# Side-chain mutations in a minibinder for an Oceanospirillaceae thioesterase

The target, a thioesterase from Oceanospirillaceae: MMRSLLLLLARPWRRPMSALSVTRHRFRVMPWDCDLNVHLTNGRYPQWLDLARTEFFLRIGAGPLFVRFGWRSVLASQTLTFVREIKPLAAVDVESRVLHWDKKYFYMEHRFLVDGRLHAKALARIAMLKGGKVRSFGALQQAIARYQQLPGMEQPETPVAPLEVLAKIELLGAKRLAEEEREARHAARPQG

The starting minibinder, 63 residues long: DDEYDDDFKEVNVIVTYDGETFKIKAYIMDDEDEVVFWVELKDGETLEVTVRRDGKVKVEVIN

Co-folded model of the target and the binder:
């Protein structure tokens, strides 16, 4: 009896996806998701991205780390690109994948697909935190392997950064250097 | 002790541009003064939204 209970408790832990897998989260566009132009409102896309990222982390086995061990992800930058409008009642698949990581950040691509066609995409720069301290995506993968008792797990090498990621890194660096001289010229709306 | 807990700042910004509204939630990292978002619109314009640690928000349209 005891061994059977232990085997049942261990079974859910043997199926986490690779951290380099593509996950898919399906949404249905509801009337409250749409604006007055009868399309998915642009403000909903970031909310759906947050959910799709959560699904990704659950599917790679990070759920217990978030719930019990103080891990969390935080968004450090995002580029959202609109290609085609998404109509009411559409089924939208949001694909999520990690493209590259370094010691501090990792970069995720998200693709909003309707009937297999791209309607929007996002490139996110994300950091992992544990107890208020930055941890790499590599460190997250190692923590998952230890918690899930995956034998032979090594720290995975990051994929070569695709051009889109390199361009985003360079743009963020250039923007930081130039910002002080231009900040006074633009209207701003503080959020209270 | 409490000084180190204040190094990360959560930001929640609602930006309205040309009839479109964007809600942005992110963190300004402990070694950064700002967080930057880009929104590439269907007409070819790009919105650049910069949120500074001191609470200033800047929205710039770039081609």
């Amino acid at each position: 009896m005891m061994r059977s209970l232990l085997l049942l408790l261990a079974r859910p832990w043997r199926r986490p996806m690779s951290a380099l897998s593509v996950t898919r989260h399906r949404f249905r566009v509801m009337p409250w998701d749409c604006d007055l132009n009868v399309h998915l409102t642009n403000g909903r896309y970031p909310q759906w991205l947050d959910l799709a990222r959560t699904e990704f982390f659950l599917r790679i086995g990070a759920g217990p780390l978030f719930v019990r061990f103080g891990w969390r992800s935080v968004l450090a930058s995002q580029t959202l690109t609109f290609v085609r409008e998404i109509k009411p009642l559409a089924a939208v698949d949001v694909e999520s994948r990690v493209l590259h990581w370094d010691k501090k950040y990792f970069y995720m691509e998200h693709r909003f697909l309707v009937d297999g066609r791209l309607h929007a995409k996002a490139l996110a720069r994300i950091a992992m935190l544990k107890g208020g301290k930055v941890r790499s995506f590599g460190a997250l993968q190692q923590a998952i392997a230890r918690y899930q008792q995956l034998p032979g797990m090594e720290q995975p090498e990051t994929p070569v950064a695709p051009l889109e990621v390199l361009a985003k890194i360079e743009l963020l660096g250039a923007k930081r250097l130039a910002e002080e001289e231009r900040e006074a010229r633009h209207a701003a709306r503080p959020q209270g | 002790d409490d000084e180190y807990d204040d190094d990360f700042k959560e930001v929640n910004v609602i930006v309205t541009y040309d009839g479109e509204t964007f809600k942005i939630k992110a963190y300004i990292m402990d070694d950064e003064d700002e967080v930057v978002f880009w929104v590439e619109l269907k007409d070819g314009e790009t919105l650049e939204v910069t949120v500074r640690r001191d609470g200033k928000v800047k929205v710039e349209v770039i081609n």

The site lay along a target strand running from Val74 to Phe82. The binder's third strand paired with it through backbone hydrogen bonds to Gln78, Leu80 and Phe82. Nearby, the target presented a helix bearing Leu171, Leu172, Lys175 and Arg176, a patch around Asn42 and Gly43, and a surface that included Arg72, Lys104, Tyr105 and Leu129.

All structures and binding effects described here were computed rather than measured. Each design was made by mutating the template, meaning the best binder up to that point, and was compared with it.

## Valine in place of Phe37

When valine was introduced in place of Phe37, the predicted verdict for binding was impairment. From the binder's third strand, the phenyl ring had rested against target Leu75, Ser77 and Gln78. The mutant could not be placed reliably on the target, but valine was probably too short to cover that surface. The starting design remained the template.

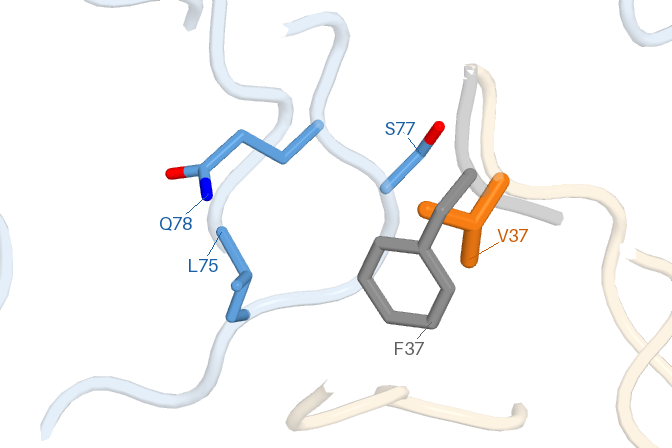
Valine (orange) in place of Phe37 (gray), overlaid on the template's pose, with target Leu75, Ser77 and Gln78 in blue. Each close-up shows one of several predicted models, with close polar atoms joined by dashes; only those that persist from model to model count as bonds in the text.

## Tryptophan in place of Val57

The mutation to tryptophan in place of Val57 severely compromised predicted affinity. Val57, in the fifth strand, had made no steady contact with the target, and the mutant had no dependable binding geometry. Contacts therefore offered no explanation, although the bulky indole may have disturbed the binder's own fold.

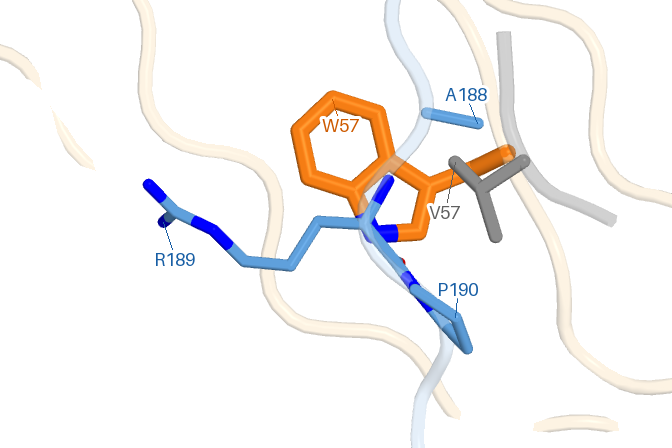
Tryptophan in place of Val57, overlaid on the template's pose, with target Ala188, Arg189 and Pro190.

## Valine in place of Gly55

Modelled binding, given valine in place of Gly55, dropped steeply. This fifth-strand position also lacked a regular partner on the target, and the mutant's placement was uncertain. Glycine tolerates tight spaces and backbone angles that valine cannot, so the cause may have lain within the binder.

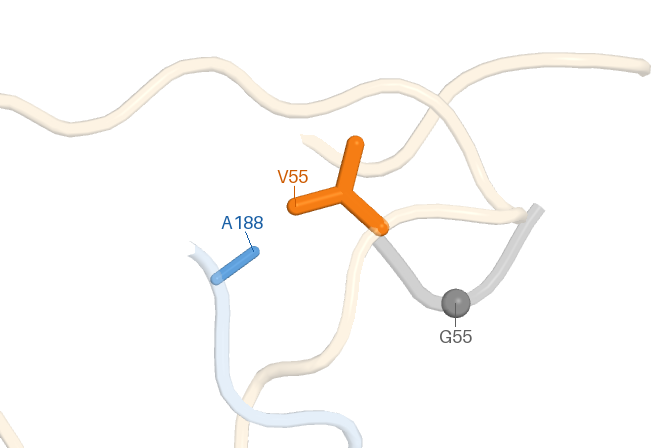
Valine in place of Gly55, overlaid on the template's pose, with target Ala188.

## Glycine in place of Met29

Once glycine stood in place of Met29, the computed interaction was greatly undermined. The methionine had reached from the second strand to lie against target Lys104 and Tyr105. No convincing complex emerged without it. Glycine offers no side chain for such packing and tends to loosen strands, and either property could have contributed.

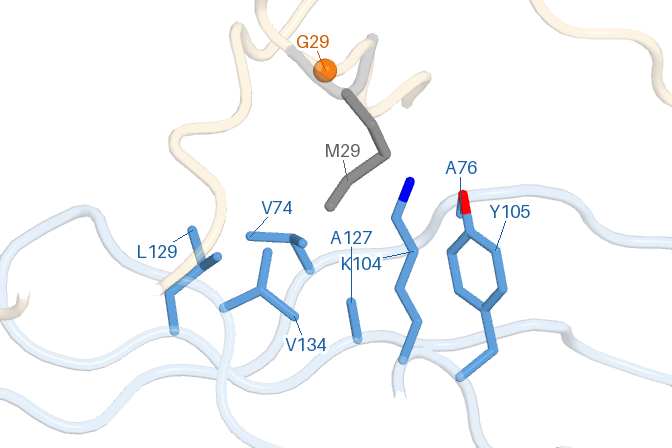
Glycine in place of Met29, overlaid on the template's pose, with target residues including Lys104 and Tyr105.

## Aspartate in place of Glu48

Here aspartate in place of Glu48 was examined, and predicted binding was sharply diminished. Glu48, in the fourth strand, had lain alongside target Lys175 and formed a salt bridge with it. The mutant's orientation remained unresolved. Aspartate keeps the charge but is one methylene shorter, which suggested that reach mattered for this pairing.

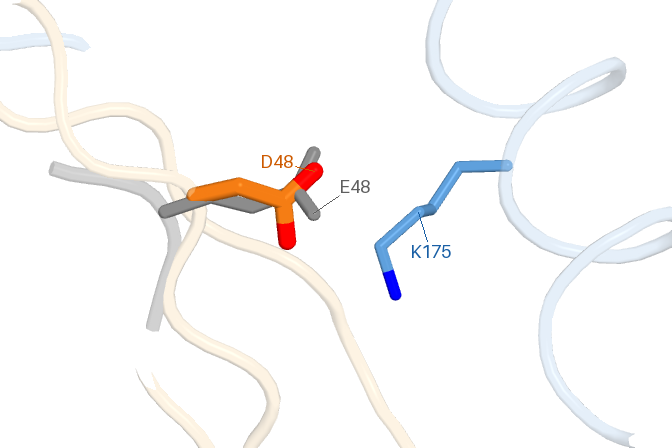
Aspartate in place of Glu48, overlaid on the template's pose, with target Lys175.

## Glutamine in place of Thr21

With glutamine introduced in place of Thr21, the computed verdict was severe impairment. The second-strand threonine had only grazed target Gly43, too little contact to explain why the mutant found no well-defined position. Side chains branched at the beta carbon favor strands, so threonine may have supported the local backbone.

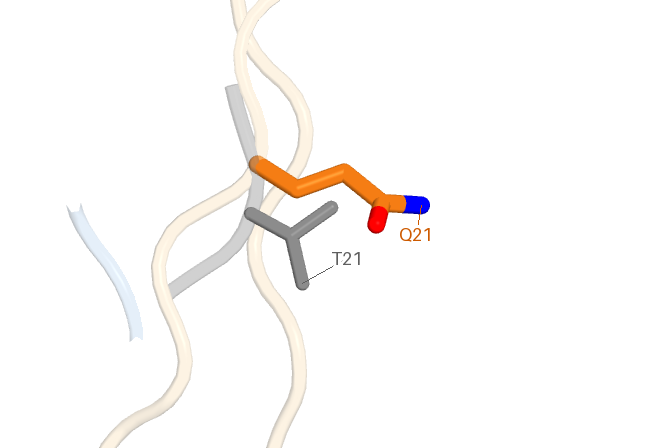
Glutamine in place of Thr21, with no target residue near enough to be drawn.

## Tyrosine in place of Met29

The mutation to tyrosine in place of Met29 heavily compromised expected affinity. The model gave no trustworthy arrangement in which the ring took over the packing against target Lys104 and Tyr105. Since both glycine and tyrosine fared badly, the position seemed to suit a flexible nonpolar chain of intermediate bulk.

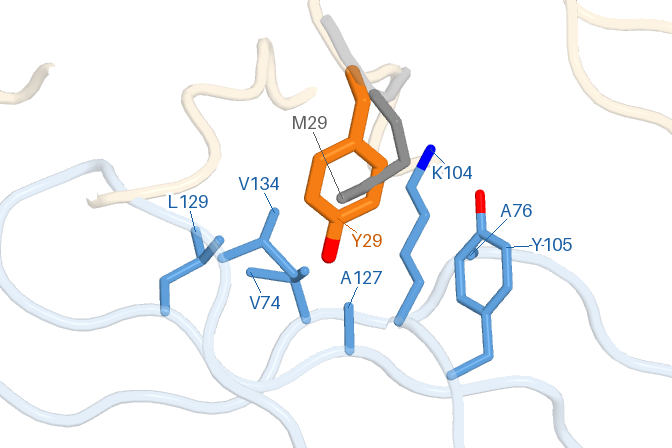
Tyrosine in place of Met29, overlaid on the template's pose, with target residues including Val74, Lys104 and Tyr105.

## Isoleucine in place of Glu32

Predicted binding, given isoleucine in place of Glu32, dropped. This loop glutamate had formed a salt bridge with target Arg176, whereas the mutant's contacts could not be established. Isoleucine cannot complement a positive charge, and loss of the ion pair was a plausible cause. The template was still the starting design.

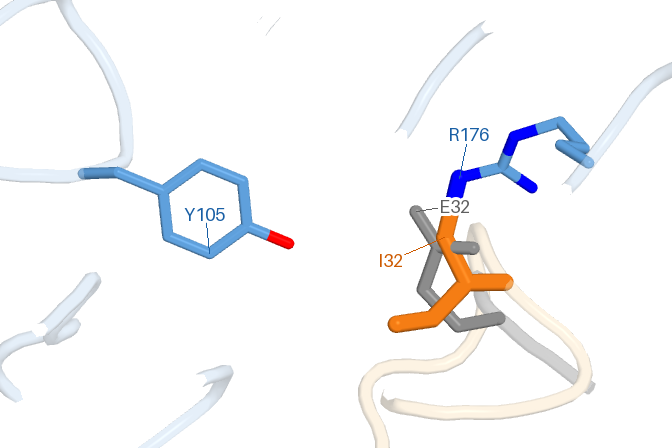
Isoleucine in place of Glu32, with target Tyr105 and Arg176.

## Tyrosine in place of Phe8

Once tyrosine stood in place of Phe8, the modelled interaction was strengthened. The first-strand phenylalanine had touched target Leu129 and Gly132. Tyrosine kept the Leu129 contact and added a hydrogen bond to target Arg72. Its hydroxyl apparently supplied a polar partner at the edge of a nonpolar patch while the ring went on packing. This design became the template.

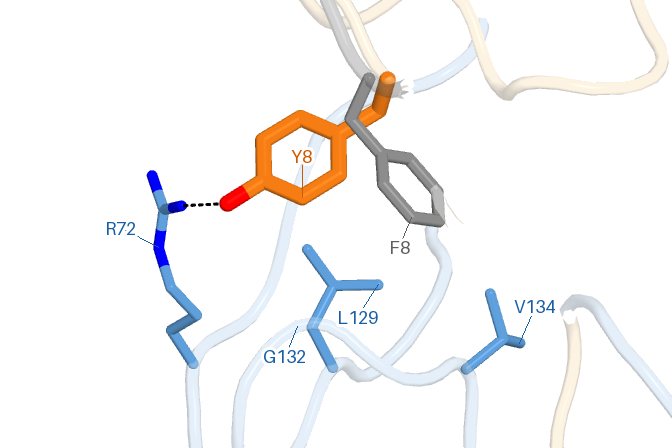
Tyrosine in place of Phe8, with target Arg72, Leu129, Gly132 and Val134.

## Glutamine in place of Glu20

Here glutamine in place of Glu20 was examined, and computed binding was essentially unaffected. The second-strand glutamate had leaned on target Asn42, close to the like charge of target Asp35. Glutamine removed that charge and hydrogen-bonded to Asn42. The exchange looked favorable, yet brought no clear benefit, and the template kept Glu20.

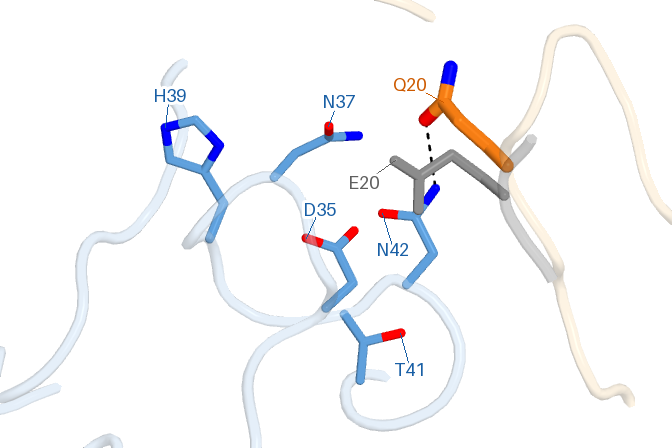
Glutamine in place of Glu20, with target residues including Asp35 and Asn42.

## Methionine in place of Tyr4

When methionine was introduced in place of Tyr4, the predicted verdict was a large impairment. The loop tyrosine had rested on target Val134, and the mutant lacked a credible docking arrangement. A rigid ring may have settled this loop better than a flexible chain, though that contact alone hardly explained so large an effect.

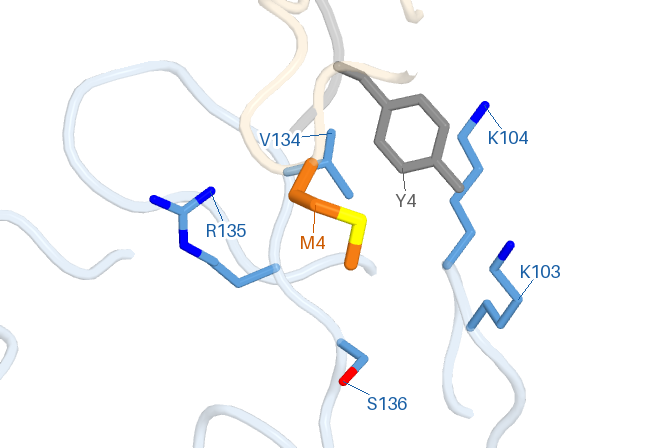
Methionine in place of Tyr4, overlaid on the template's pose, with target residues including Lys103, Val134 and Arg135.

## Phenylalanine in place of Leu41

The mutation to phenylalanine in place of Leu41 boosted predicted affinity. Both side chains met target Phe82 from the third strand, but an aromatic partner probably fitted that ring better. Elsewhere, binder Glu20 gained a hydrogen bond to the backbone of target Asn42 and binder Phe22 reached target Gly43, while binder Tyr4 lost its packing against target Val134. Phe41 joined Tyr8 in the template.

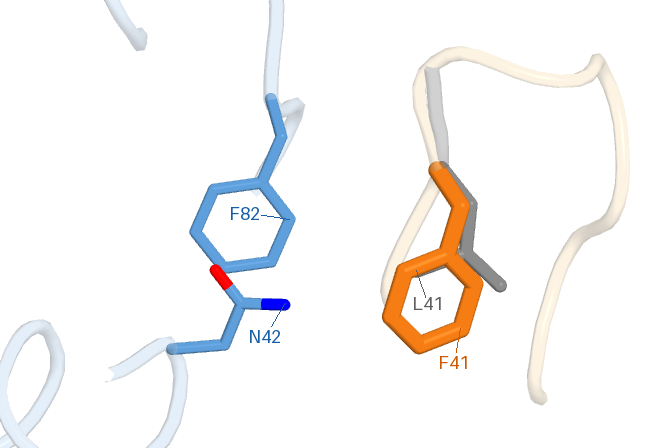
Phenylalanine in place of Leu41, with target Asn42 and Phe82.

## Phenylalanine in place of Asp6

Expected binding, given phenylalanine in place of Asp6, stayed about level. The loop aspartate had held no lasting contact, whereas the ring settled on target Val134. Binder Asp2 gained a hydrogen bond to target Ser136, and binder Glu3 gained packing and a salt bridge with target Arg135.

However, binder Phe22, Tyr27 and Met29 lost their packing against target Gly43, Arg72 and Tyr105, respectively. Gains and losses may have cancelled, and the mutation was not carried forward.

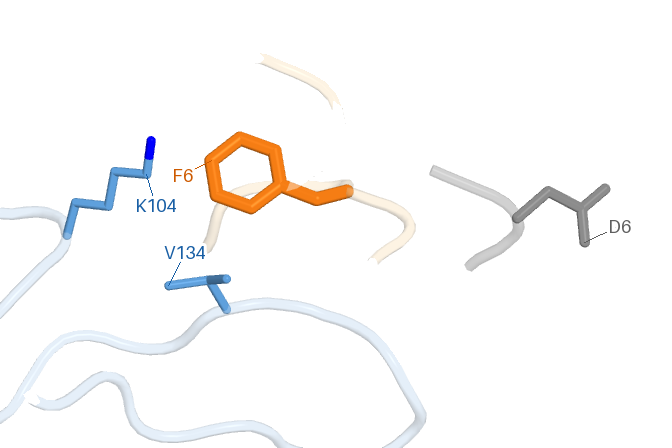
Phenylalanine in place of Asp6, with the template overlaid on the new pose and target Lys104 and Val134 drawn.

## Asparagine in place of Trp38

Once asparagine stood in place of Trp38, the predicted interaction was undermined. This third-strand position retained its backbone hydrogen bonds to target Gln78 and Leu80 and its contact with Thr79, but no longer reached Leu171 and Leu172 on the target helix. Strand pairing apparently could not make up for losing the indole's hydrophobic cover of those leucines.

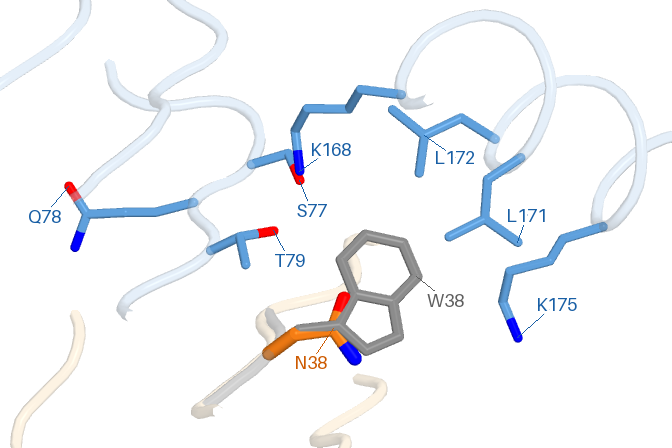
Asparagine in place of Trp38, with target residues including Gln78, Thr79, Leu171 and Leu172.

## Glutamine in place of Asp31

Here glutamine in place of Asp31 was examined, and modelled binding was diminished. The loop aspartate had formed a salt bridge with target Lys104, which the neutral glutamine merely brushed. A new contact between binder Met29 and target Val74 seemed insufficient to repay the lost attraction. The template was unchanged.

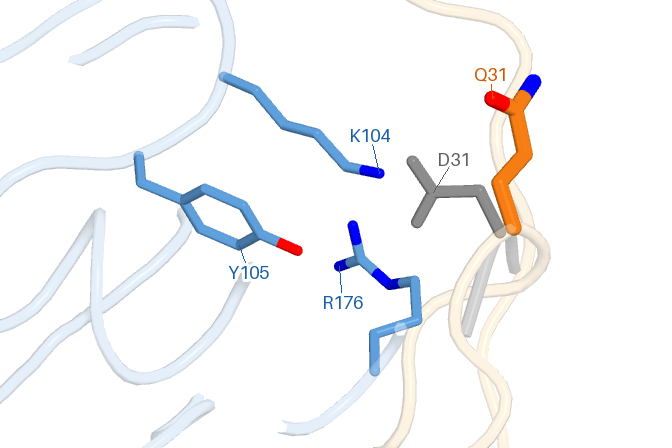
Glutamine in place of Asp31, with target Lys104, Tyr105 and Arg176.

## Phenylalanine in place of Val39

When phenylalanine was introduced in place of Val39, the computed verdict was improvement. From the third strand, valine had reached only target Phe82. The ring spanned both Leu80 and Phe82, probably burying more of the target's nonpolar surface.

Neighboring contacts shifted too. Binder Tyr27 gained packing against target Leu75 and lost it against Arg72, and binder Phe37 reached target Ala76. Binder Phe22 and Met29 parted from target Phe82 and Ala127, respectively. Phe39 was carried into the template.

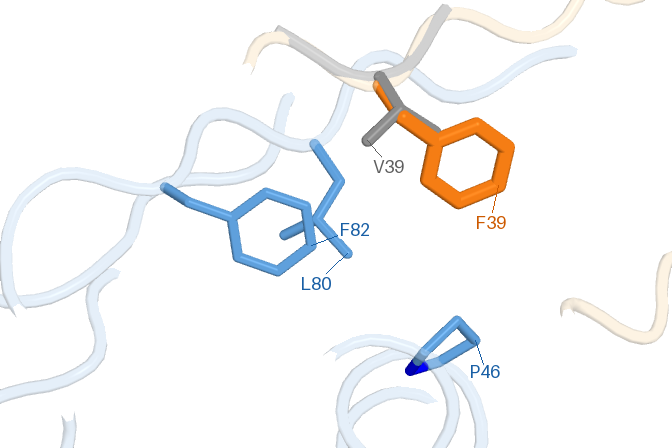
Phenylalanine in place of Val39, with target Pro46, Leu80 and Phe82.

## Tryptophan in place of Tyr27

The mutation to tryptophan in place of Tyr27 badly compromised modelled affinity. The second-strand tyrosine had hydrogen-bonded to target Arg72, lain against Val74 and Leu75, and paired with the Leu75 backbone. No reliable complex was obtained with tryptophan, which lacks the hydroxyl and may have been too broad for the space.

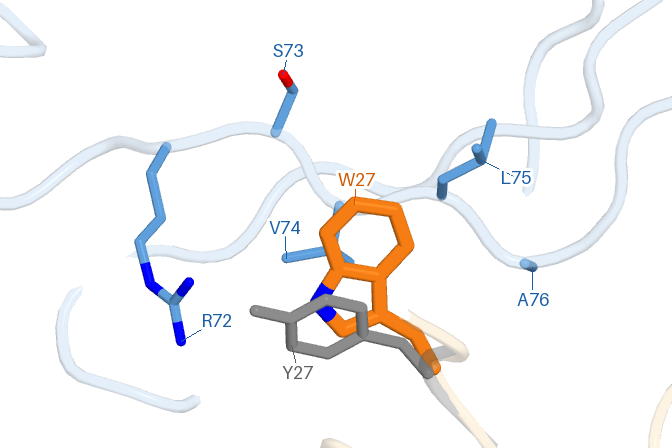
Tryptophan in place of Tyr27, overlaid on the template's pose, with target residues including Arg72, Val74 and Leu75.

## Histidine in place of Phe22

Predicted binding, given histidine in place of Phe22, dropped greatly. The second-strand phenylalanine had covered target Asn42 and Gly43, whereas histidine scarcely met Asn42. Binder Tyr27 also lost its packing against target Leu75. The smaller, more polar ring was probably a poorer cover for the surface that a glycine leaves exposed. The template kept Phe22.

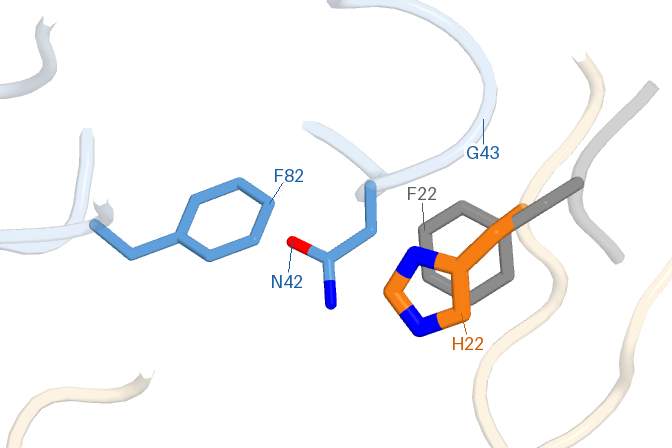
Histidine in place of Phe22, with target Asn42, Gly43 and Phe82.

## The final design

The best design combined tyrosine in place of Phe8, phenylalanine in place of Val39 and phenylalanine in place of Leu41. It was predicted to bind far better than the starting design, and its interface was modelled with confidence.

Its sequence: DDEYDDDYKEVNVIVTYDGETFKIKAYIMDDEDEVVFWFEFKDGETLEVTVRRDGKVKVEVIN

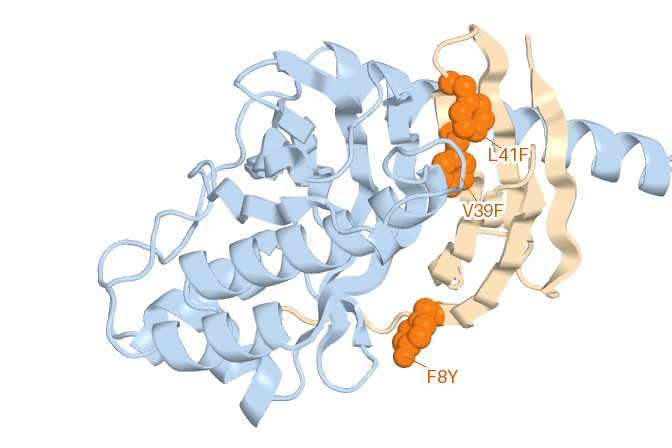
The whole final complex, with the target in pale blue, the binder in pale orange and the side chains that differ from the start as orange spheres.

## What the target wanted from a binder

The predictions favored a binder strand paired with the target backbone and furnished with aromatic side chains. Binder Phe37 covered target Leu75 to Gln78, Trp38 reached the target's Leu171 and Leu172, and Phe39 and Phe41 gathered around target Phe82. On the flanks, the models preferred phenylalanine at binder position 22, flexible methionine at 29, and tyrosine at 4, 8 and 27, the last two hydrogen-bonding to target Arg72.

The predictions also favored acidic partners for the target's basic residues: binder Asp31 for Lys104, Glu32 for Arg176, and Glu48, with its full reach, for Lys175. They argued against neutralizing Asp31 or Glu32, shortening Glu48, shrinking the central aromatic residues, or adding ring bulk at binder positions 27 and 29. Binder Thr21, Gly55 and Val57 were better retained despite having little or no contact with the target, perhaps because they maintained the fold that presented the interface.